# Editing a minibinder against a bacterial TIGR04076 family protein

The target is a bacterial TIGR04076 family protein, or possibly one domain of it: MYKVKIEVIKTHFDEDLAKEFGVDSVCPMHKVGESFISLGFDKPQGFCDEAWKAIYQYVFALAHSDRENVFYFKDWIKKPGIAINSCNDGIRPVIFKLTRLDSKAQIDDFYKE

The starting design is a helical minibinder of 68 residues: GLSKEEMIEKVKSMSKEELDEYLKNSEGPILDAYENHKKEGYTPRQIAKIVLHYHGFTDEELAELRKN

Co-folded model of the target and the binder:
Amino acid sequence: MYKVKIEVIKTHFDEDLAKEFGVDSVCPMHKVGESFISLGFDKPQGFCDEAWKAIYQYVFALAHSDRENVFYFKDWIKKPGIAINSCNDGIRPVIFKLTRLDSKAQIDDFYKE
Amino acid sequence: GLSKEEMIEKVKSMSKEELDEYLKNSEGPILDAYENHKKEGYTPRQIAKIVLHYHGFTDEELAELRKN
Repeated sequence: MYKVKIEVIKTHFDEDLAKEFGVDSVCPMHKVGESFISLGFDKPQGFCDEAWKAIYQYVFALAHSDRENVFYFKDWIKKPGIAINSCNDGIRPVIFKLTRLDSKAQIDDFYKE
Repeated sequence: GLSKEEMIEKVKSMSKEELDEYLKNSEGPILDAYENHKKEGYTPRQIAKIVLHYHGFTDEELAELRKN
């Protein structure tokens, strides 16, 4: 299975919704420039649990296939082996770039016959 | 749908042929994983265990399948 790099590339903050619902800052969990490596199944150490719930299926799709355009009919992302995803925060989402790496992790003895 | 426990029991009870047919008729990332890992020599049962991660199973939840 391919390793997948997860990069924090952008944060957002909806000022109107934040004011209405009492949110005071951008996401406190992740900052632009952080990166993580998934071995193809796993949530990396230090990665937000709620963000993982949002993106883990995209990590799986990148890790377990060598197709260029894994998620898209009609090739909406023109760069192969990449997904752009957000966490589930509707006010201050974090934006992740997921990149399939050329390097592989071993599928361990757990999955042998 | 099926609970996680029910999905585990289903995978354990299905034959190699039943698992291959199930995976072959899947779609999206599961079908992509099936086709890729089949080319790499993995069996239908091995691939079925792998694709359970797409359904949000942890390694601990899948530990029971290690014995099969």

The target site is rich in aromatic rings: Phe41, Tyr56, Phe60, His64, Phe110 and Tyr111. Its loops also carry charged residues, including Asp42, Arg67, Lys104 and Asp108. The binder meets it mainly with helices 3, 4 and 5. All structures and outcomes here are computed predictions, and real binding may differ.

## Trial 1

Does A63R sacrifice binding strength?

No, predicted strength improves greatly, and this becomes the running best. In binder helix 5, Ala63 only grazes target Phe110. Arginine lies against that ring and reaches target Asp108 to form a salt bridge, which probably explains the gain. Binder Asp59 also gains a hydrogen bond to target Tyr111, though it approaches the like charge of target Asp42.

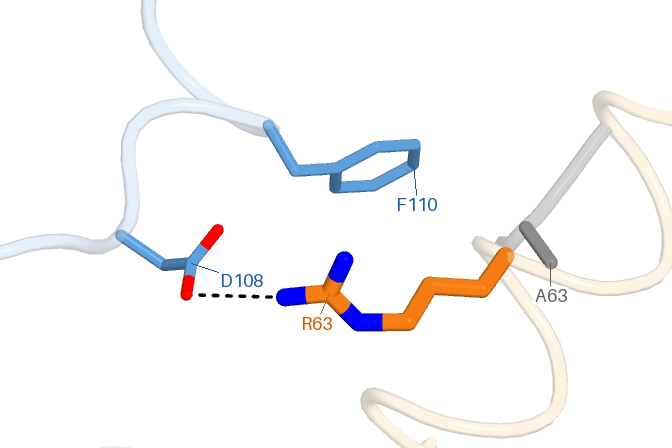
A63R, with the old side chain in gray, the new one in orange, and target Asp108 and Phe110 in blue. Here and below, any dashes link polar atoms that lie close in one sampled model; some don't hold up in repeat predictions, and the text doesn't count them.

## Trial 2

Does L2M+E27S+H53R impair binding to the target?

Yes, predicted binding is severely impaired. Binder Leu2 and Glu27 are loop residues without lasting target contacts. His53, in binder helix 4, nestles among target Phe41, Phe60 and Tyr111 and hydrogen-bonds to the tyrosine. The variant cannot be placed reliably; H53R is the natural suspect, but this trial does not isolate it.

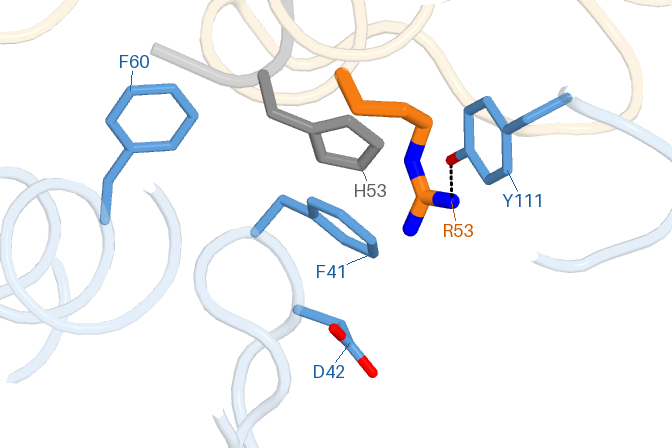
H53R with target Phe41, Asp42, Phe60 and Tyr111.

## Trial 3

Does H53R alone favour or disfavour binding?

It strongly disfavours predicted binding. Binder Arg53 keeps touching target Phe41 and forms a salt bridge with Asp42, but loses histidine's contacts with Phe60 and Tyr111. The binder shifts, and its Gln46 loses a hydrogen bond to the backbone of target Lys112. In this setting, the new charge pair apparently cannot repay those losses.

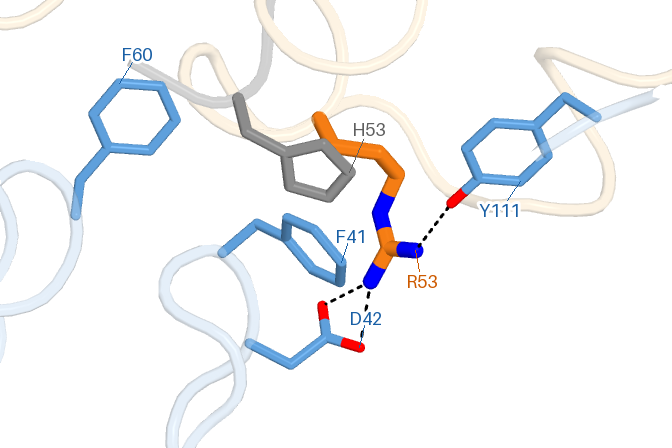
H53R beside target Phe41, Asp42, Phe60 and Tyr111.

## Trial 4

Is E40F something I'd regret ordering, binding-wise?

Probably; predicted binding gets much worse. Glu40, in binder helix 3, forms a salt bridge with target Lys104, which an uncharged phenylalanine cannot maintain. That loss is a plausible cause, although the variant gives no dependable complex to inspect.

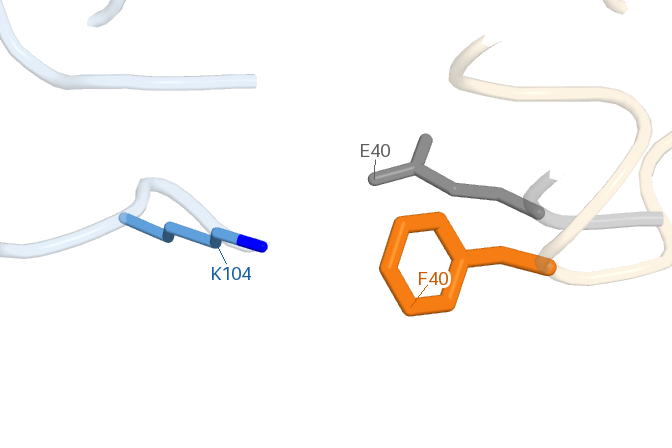
E40F with target Lys104.

## Trial 5

Would D32T+K39R+Y54R be preferred over the running best for engaging the target?

No, the running best is predicted to bind far better. In binder helix 3, Asp32 and Lys39 pair with target Arg67 and Asp66, respectively. In helix 4, binder Tyr54 rests against target Gln57 and Phe60. The edits remove a paired charge and an aromatic ring, but the variant's placement is uncertain and the blame cannot be divided.

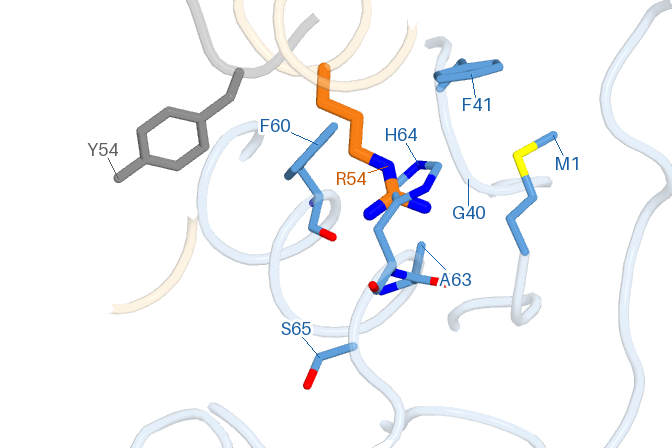
Y54R, overlaid on the earlier design's pose, with target residues including Phe41, Phe60 and His64.

## Trial 6

Does G1S+H53R+H55F sacrifice binding strength?

No, modelled strength improves, and all three edits are carried forward. Binder Arg53 again pairs with target Asp42, but now keeps its contact and hydrogen bond with Tyr111 and also bonds to the Phe41 backbone. Binder Asp59 no longer sits near target Asp42, which may ease repulsion.

Binder position 1 makes no lasting contact, and position 55, in helix 4, only brushes target Tyr56 before and after. Since H53R alone fares badly, one or both companion edits seem to help, though their contacts do not show how.

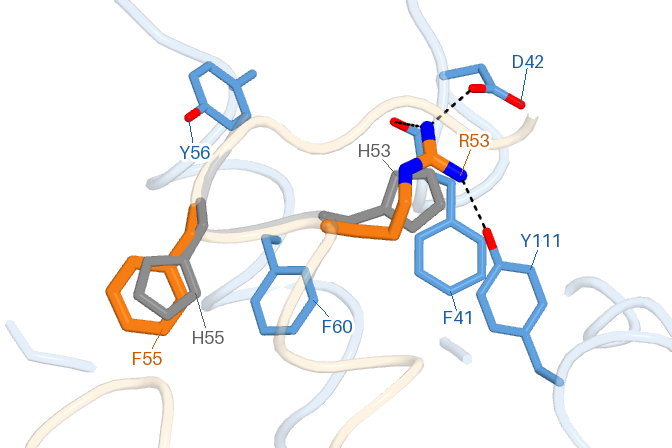
H53R+H55F with target Phe41, Asp42, Tyr56, Phe60 and Tyr111.

## Trial 7

Does D32S+A33T+R66I impair binding?

Yes, binding is expected to suffer greatly, and no trustworthy arrangement emerges. The edits remove the charges behind two salt bridges: binder Asp32 to target Arg67, and binder Arg66, in helix 5, to target Glu113. Threonine also adds a branch where binder Ala33 meets target Phe60. Any of these could contribute.

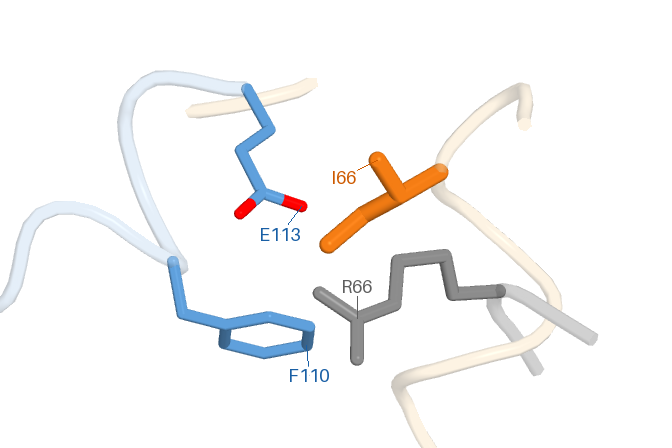
R66I, overlaid on the earlier design's pose, with target Phe110 and Glu113.

## Trial 8

Does D32L+Q46K+I50L favour or disfavour binding?

It heavily disfavours computed binding. Leucine cannot replace binder Asp32's salt bridge to target Arg67. In binder helix 4, Gln46 bonds to the backbone of target Lys112, while Ile50 fits among target Phe41, Phe60 and Tyr111, where even different branching might matter. The new contacts are too uncertain to single out a cause.

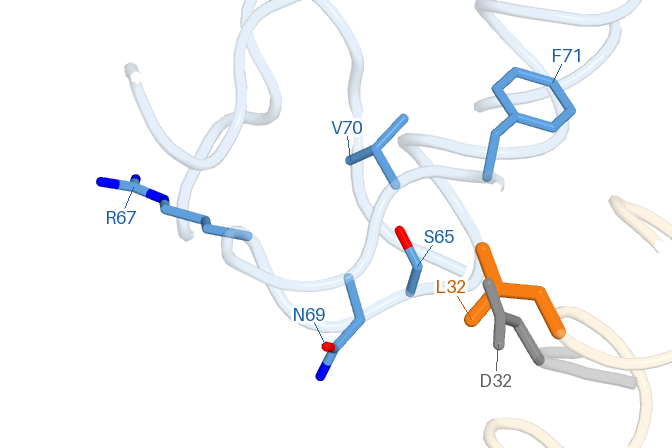
D32L with target Ser65, Arg67, Asn69, Val70 and Phe71.

## Trial 9

Would I regret ordering Y54Q?

Probably; modelled binding gets far worse. Binder Tyr54 lies against target Gln57 and Phe60, while its backbone hydrogen-bonds to Tyr56 and Gln57. Glutamine has the same backbone groups, so the missing ring is the likely problem, though the variant's position remains unresolved.

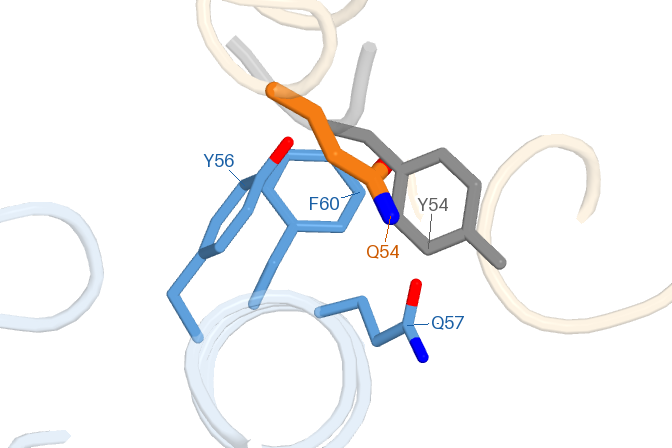
Y54Q with target Tyr56, Gln57 and Phe60.

## Trial 10

Would N36L be preferred over the running best?

Yes, it is predicted to bind better and is carried forward. Asn36, in binder helix 3, touches target His64 and Ser65 and hydrogen-bonds to the His64 backbone. Leucine gives up that bond but extends the contact to target Asp66, and binder Ala33 gains a backbone-to-backbone hydrogen bond with His64. The helix may therefore sit more snugly.

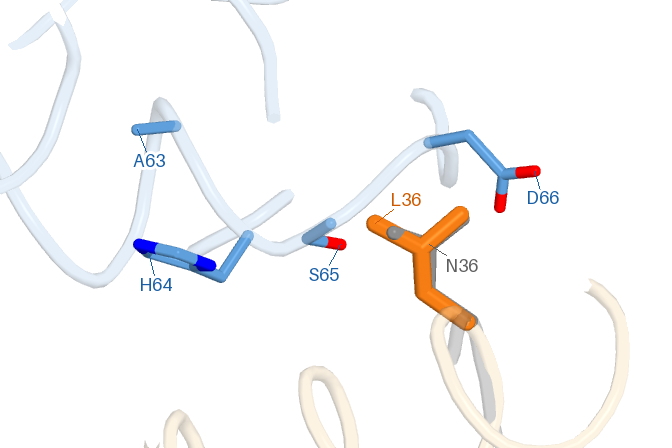
N36L with target Ala63, His64, Ser65 and Asp66.

## Trial 11

Does L36F+H37T+I50L sacrifice binding strength?

Yes, much predicted strength is lost. The edits enlarge binder Leu36 beside target Ser65, replace binder His37, which hydrogen-bonds to target His64, and reshape binder Ile50 among the target's rings. I50L appears in a second large loss, but again with other edits and without a reliable structure, so its share is unknown.

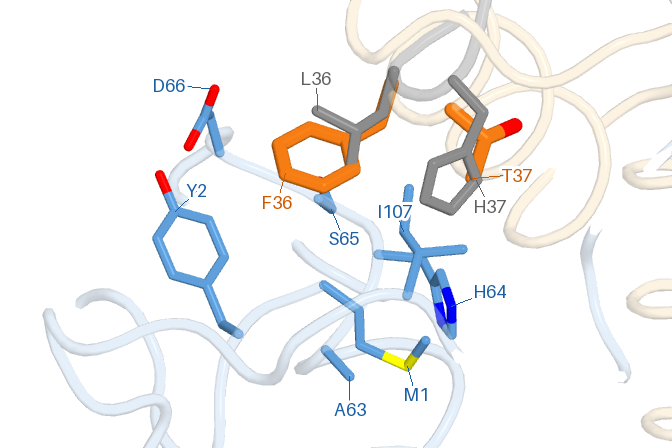
L36F+H37T with target residues including His64, Ser65, Asp66 and Ile107.

## Trial 12

Does A33Q impair binding?

Yes, computed binding is badly impaired. Ala33, in binder helix 3, touches target Phe60 and lies close enough to target His64 for their backbones to bond. Glutamine is probably too large for that gap, an inference from the old contacts because the variant has no dependable placement.

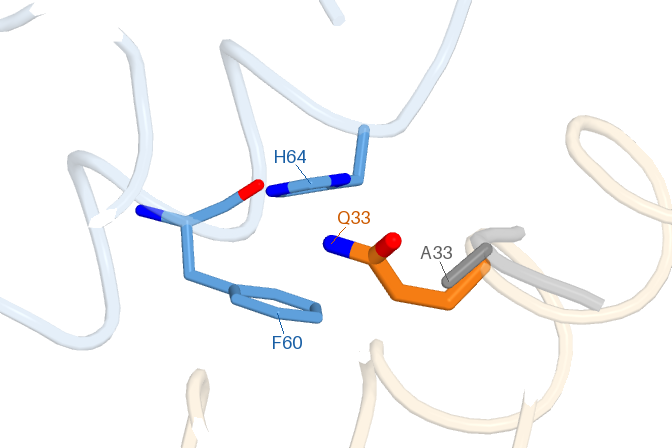
A33Q, overlaid on the earlier design's pose, with target Phe60 and His64.

## Trial 13

Does H37Y+L62W+R66L favour or disfavour binding?

It disfavours predicted binding. Binder Tyr37 keeps the hydrogen bond to target His64 and adds packing against His64 and Ile107. In helix 5, binder Trp62 meets target Phe110 and Tyr111, as leucine does. Binder Leu66 still touches Phe110 but loses the salt bridge to target Glu113. That loss may outweigh the added packing, though no edit is tested alone.

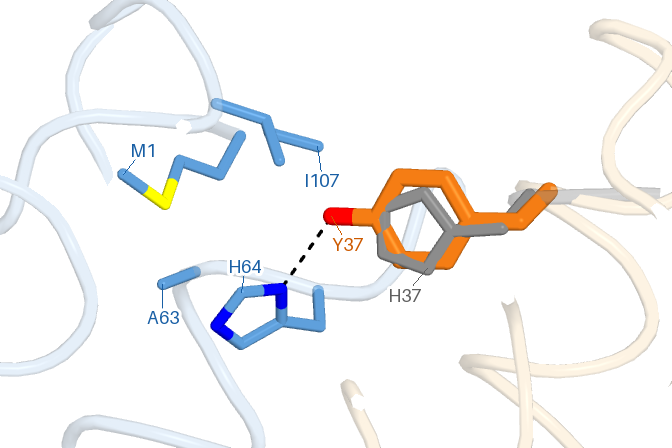
H37Y with target Met1, Ala63, His64 and Ile107.

## Trial 14

Is M7Q something I'd regret ordering?

Not really; predicted binding is about the same. Neither methionine nor glutamine at this position in binder helix 1 makes a lasting target contact, which fits the outcome. The edit is not kept.

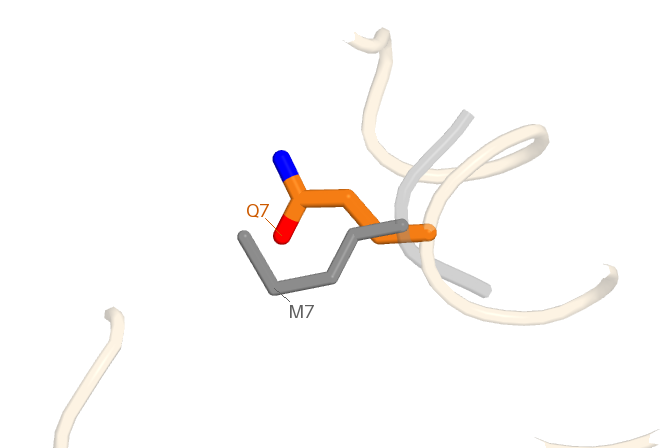
M7Q, with no target residue near enough to draw.

## Trial 15

Would Y54N+D59Y+L62M be preferred over the running best?

No, the running best is expected to bind far better. In binder helix 5, Asp59 hydrogen-bonds to target Tyr111, and Leu62 contacts target Phe110 and Tyr111. Both change, while binder Tyr54 loses its ring beside target Phe60. The variant's contacts are uncertain; the result echoes Y54Q, but the other edits may contribute.

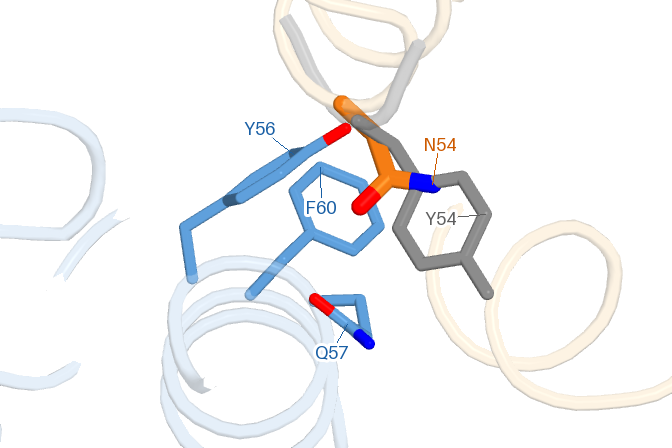
Y54N with target Tyr56, Gln57 and Phe60.

## Trial 16

Does E27S sacrifice binding strength?

No, predicted strength is essentially preserved. This binder loop position has no persistent target partner as glutamate or serine, so its charge seems dispensable. The running best stays as it is.

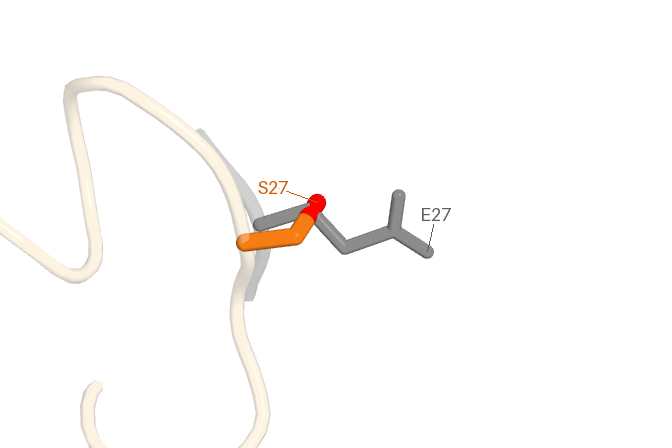
E27S, with no target residue close enough to show.

## The final design

The best design overall carries G1S+N36L+H53R+H55F+A63R and is predicted to bind far better than the start.

Its sequence is: SLSKEEMIEKVKSMSKEELDEYLKNSEGPILDAYELHKKEGYTPRQIAKIVLRYFGFTDEELRELRKN

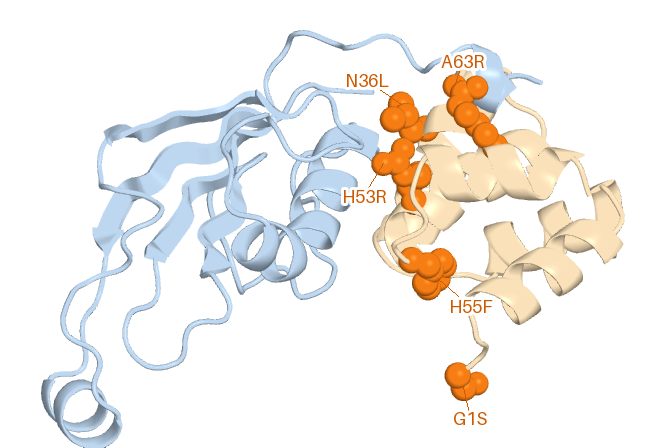
The final complex, with the target pale blue, the binder pale orange and side chains that differ from the start as orange spheres.

## What does this target want from a binder?

The predictions favour close packing against the target's rings. Binder Ile50 sits among target Phe41, Phe60 and Tyr111, and binder Leu62 meets Phe110 and Tyr111. Single edits support three binder choices: an aromatic Tyr54 and a small Ala33, both beside target Phe60, and a nonpolar Leu36 along target His64 to Asp66.

They also favour complementary charges around that core. The clearest cases are binder Arg63 with target Asp108 and binder Glu40 with target Lys104. Binder Asp32, Lys39 and Arg66 pair with target Arg67, Asp66 and Glu113, respectively, though none is tested alone. Arginine at binder position 53 reaches target Asp42, but is favoured only alongside G1S+H55F, where it also holds target Tyr111.

The predictions argue against adding bulk at binder position 33, removing the ring at 54, or trading salt bridges for hydrophobic side chains.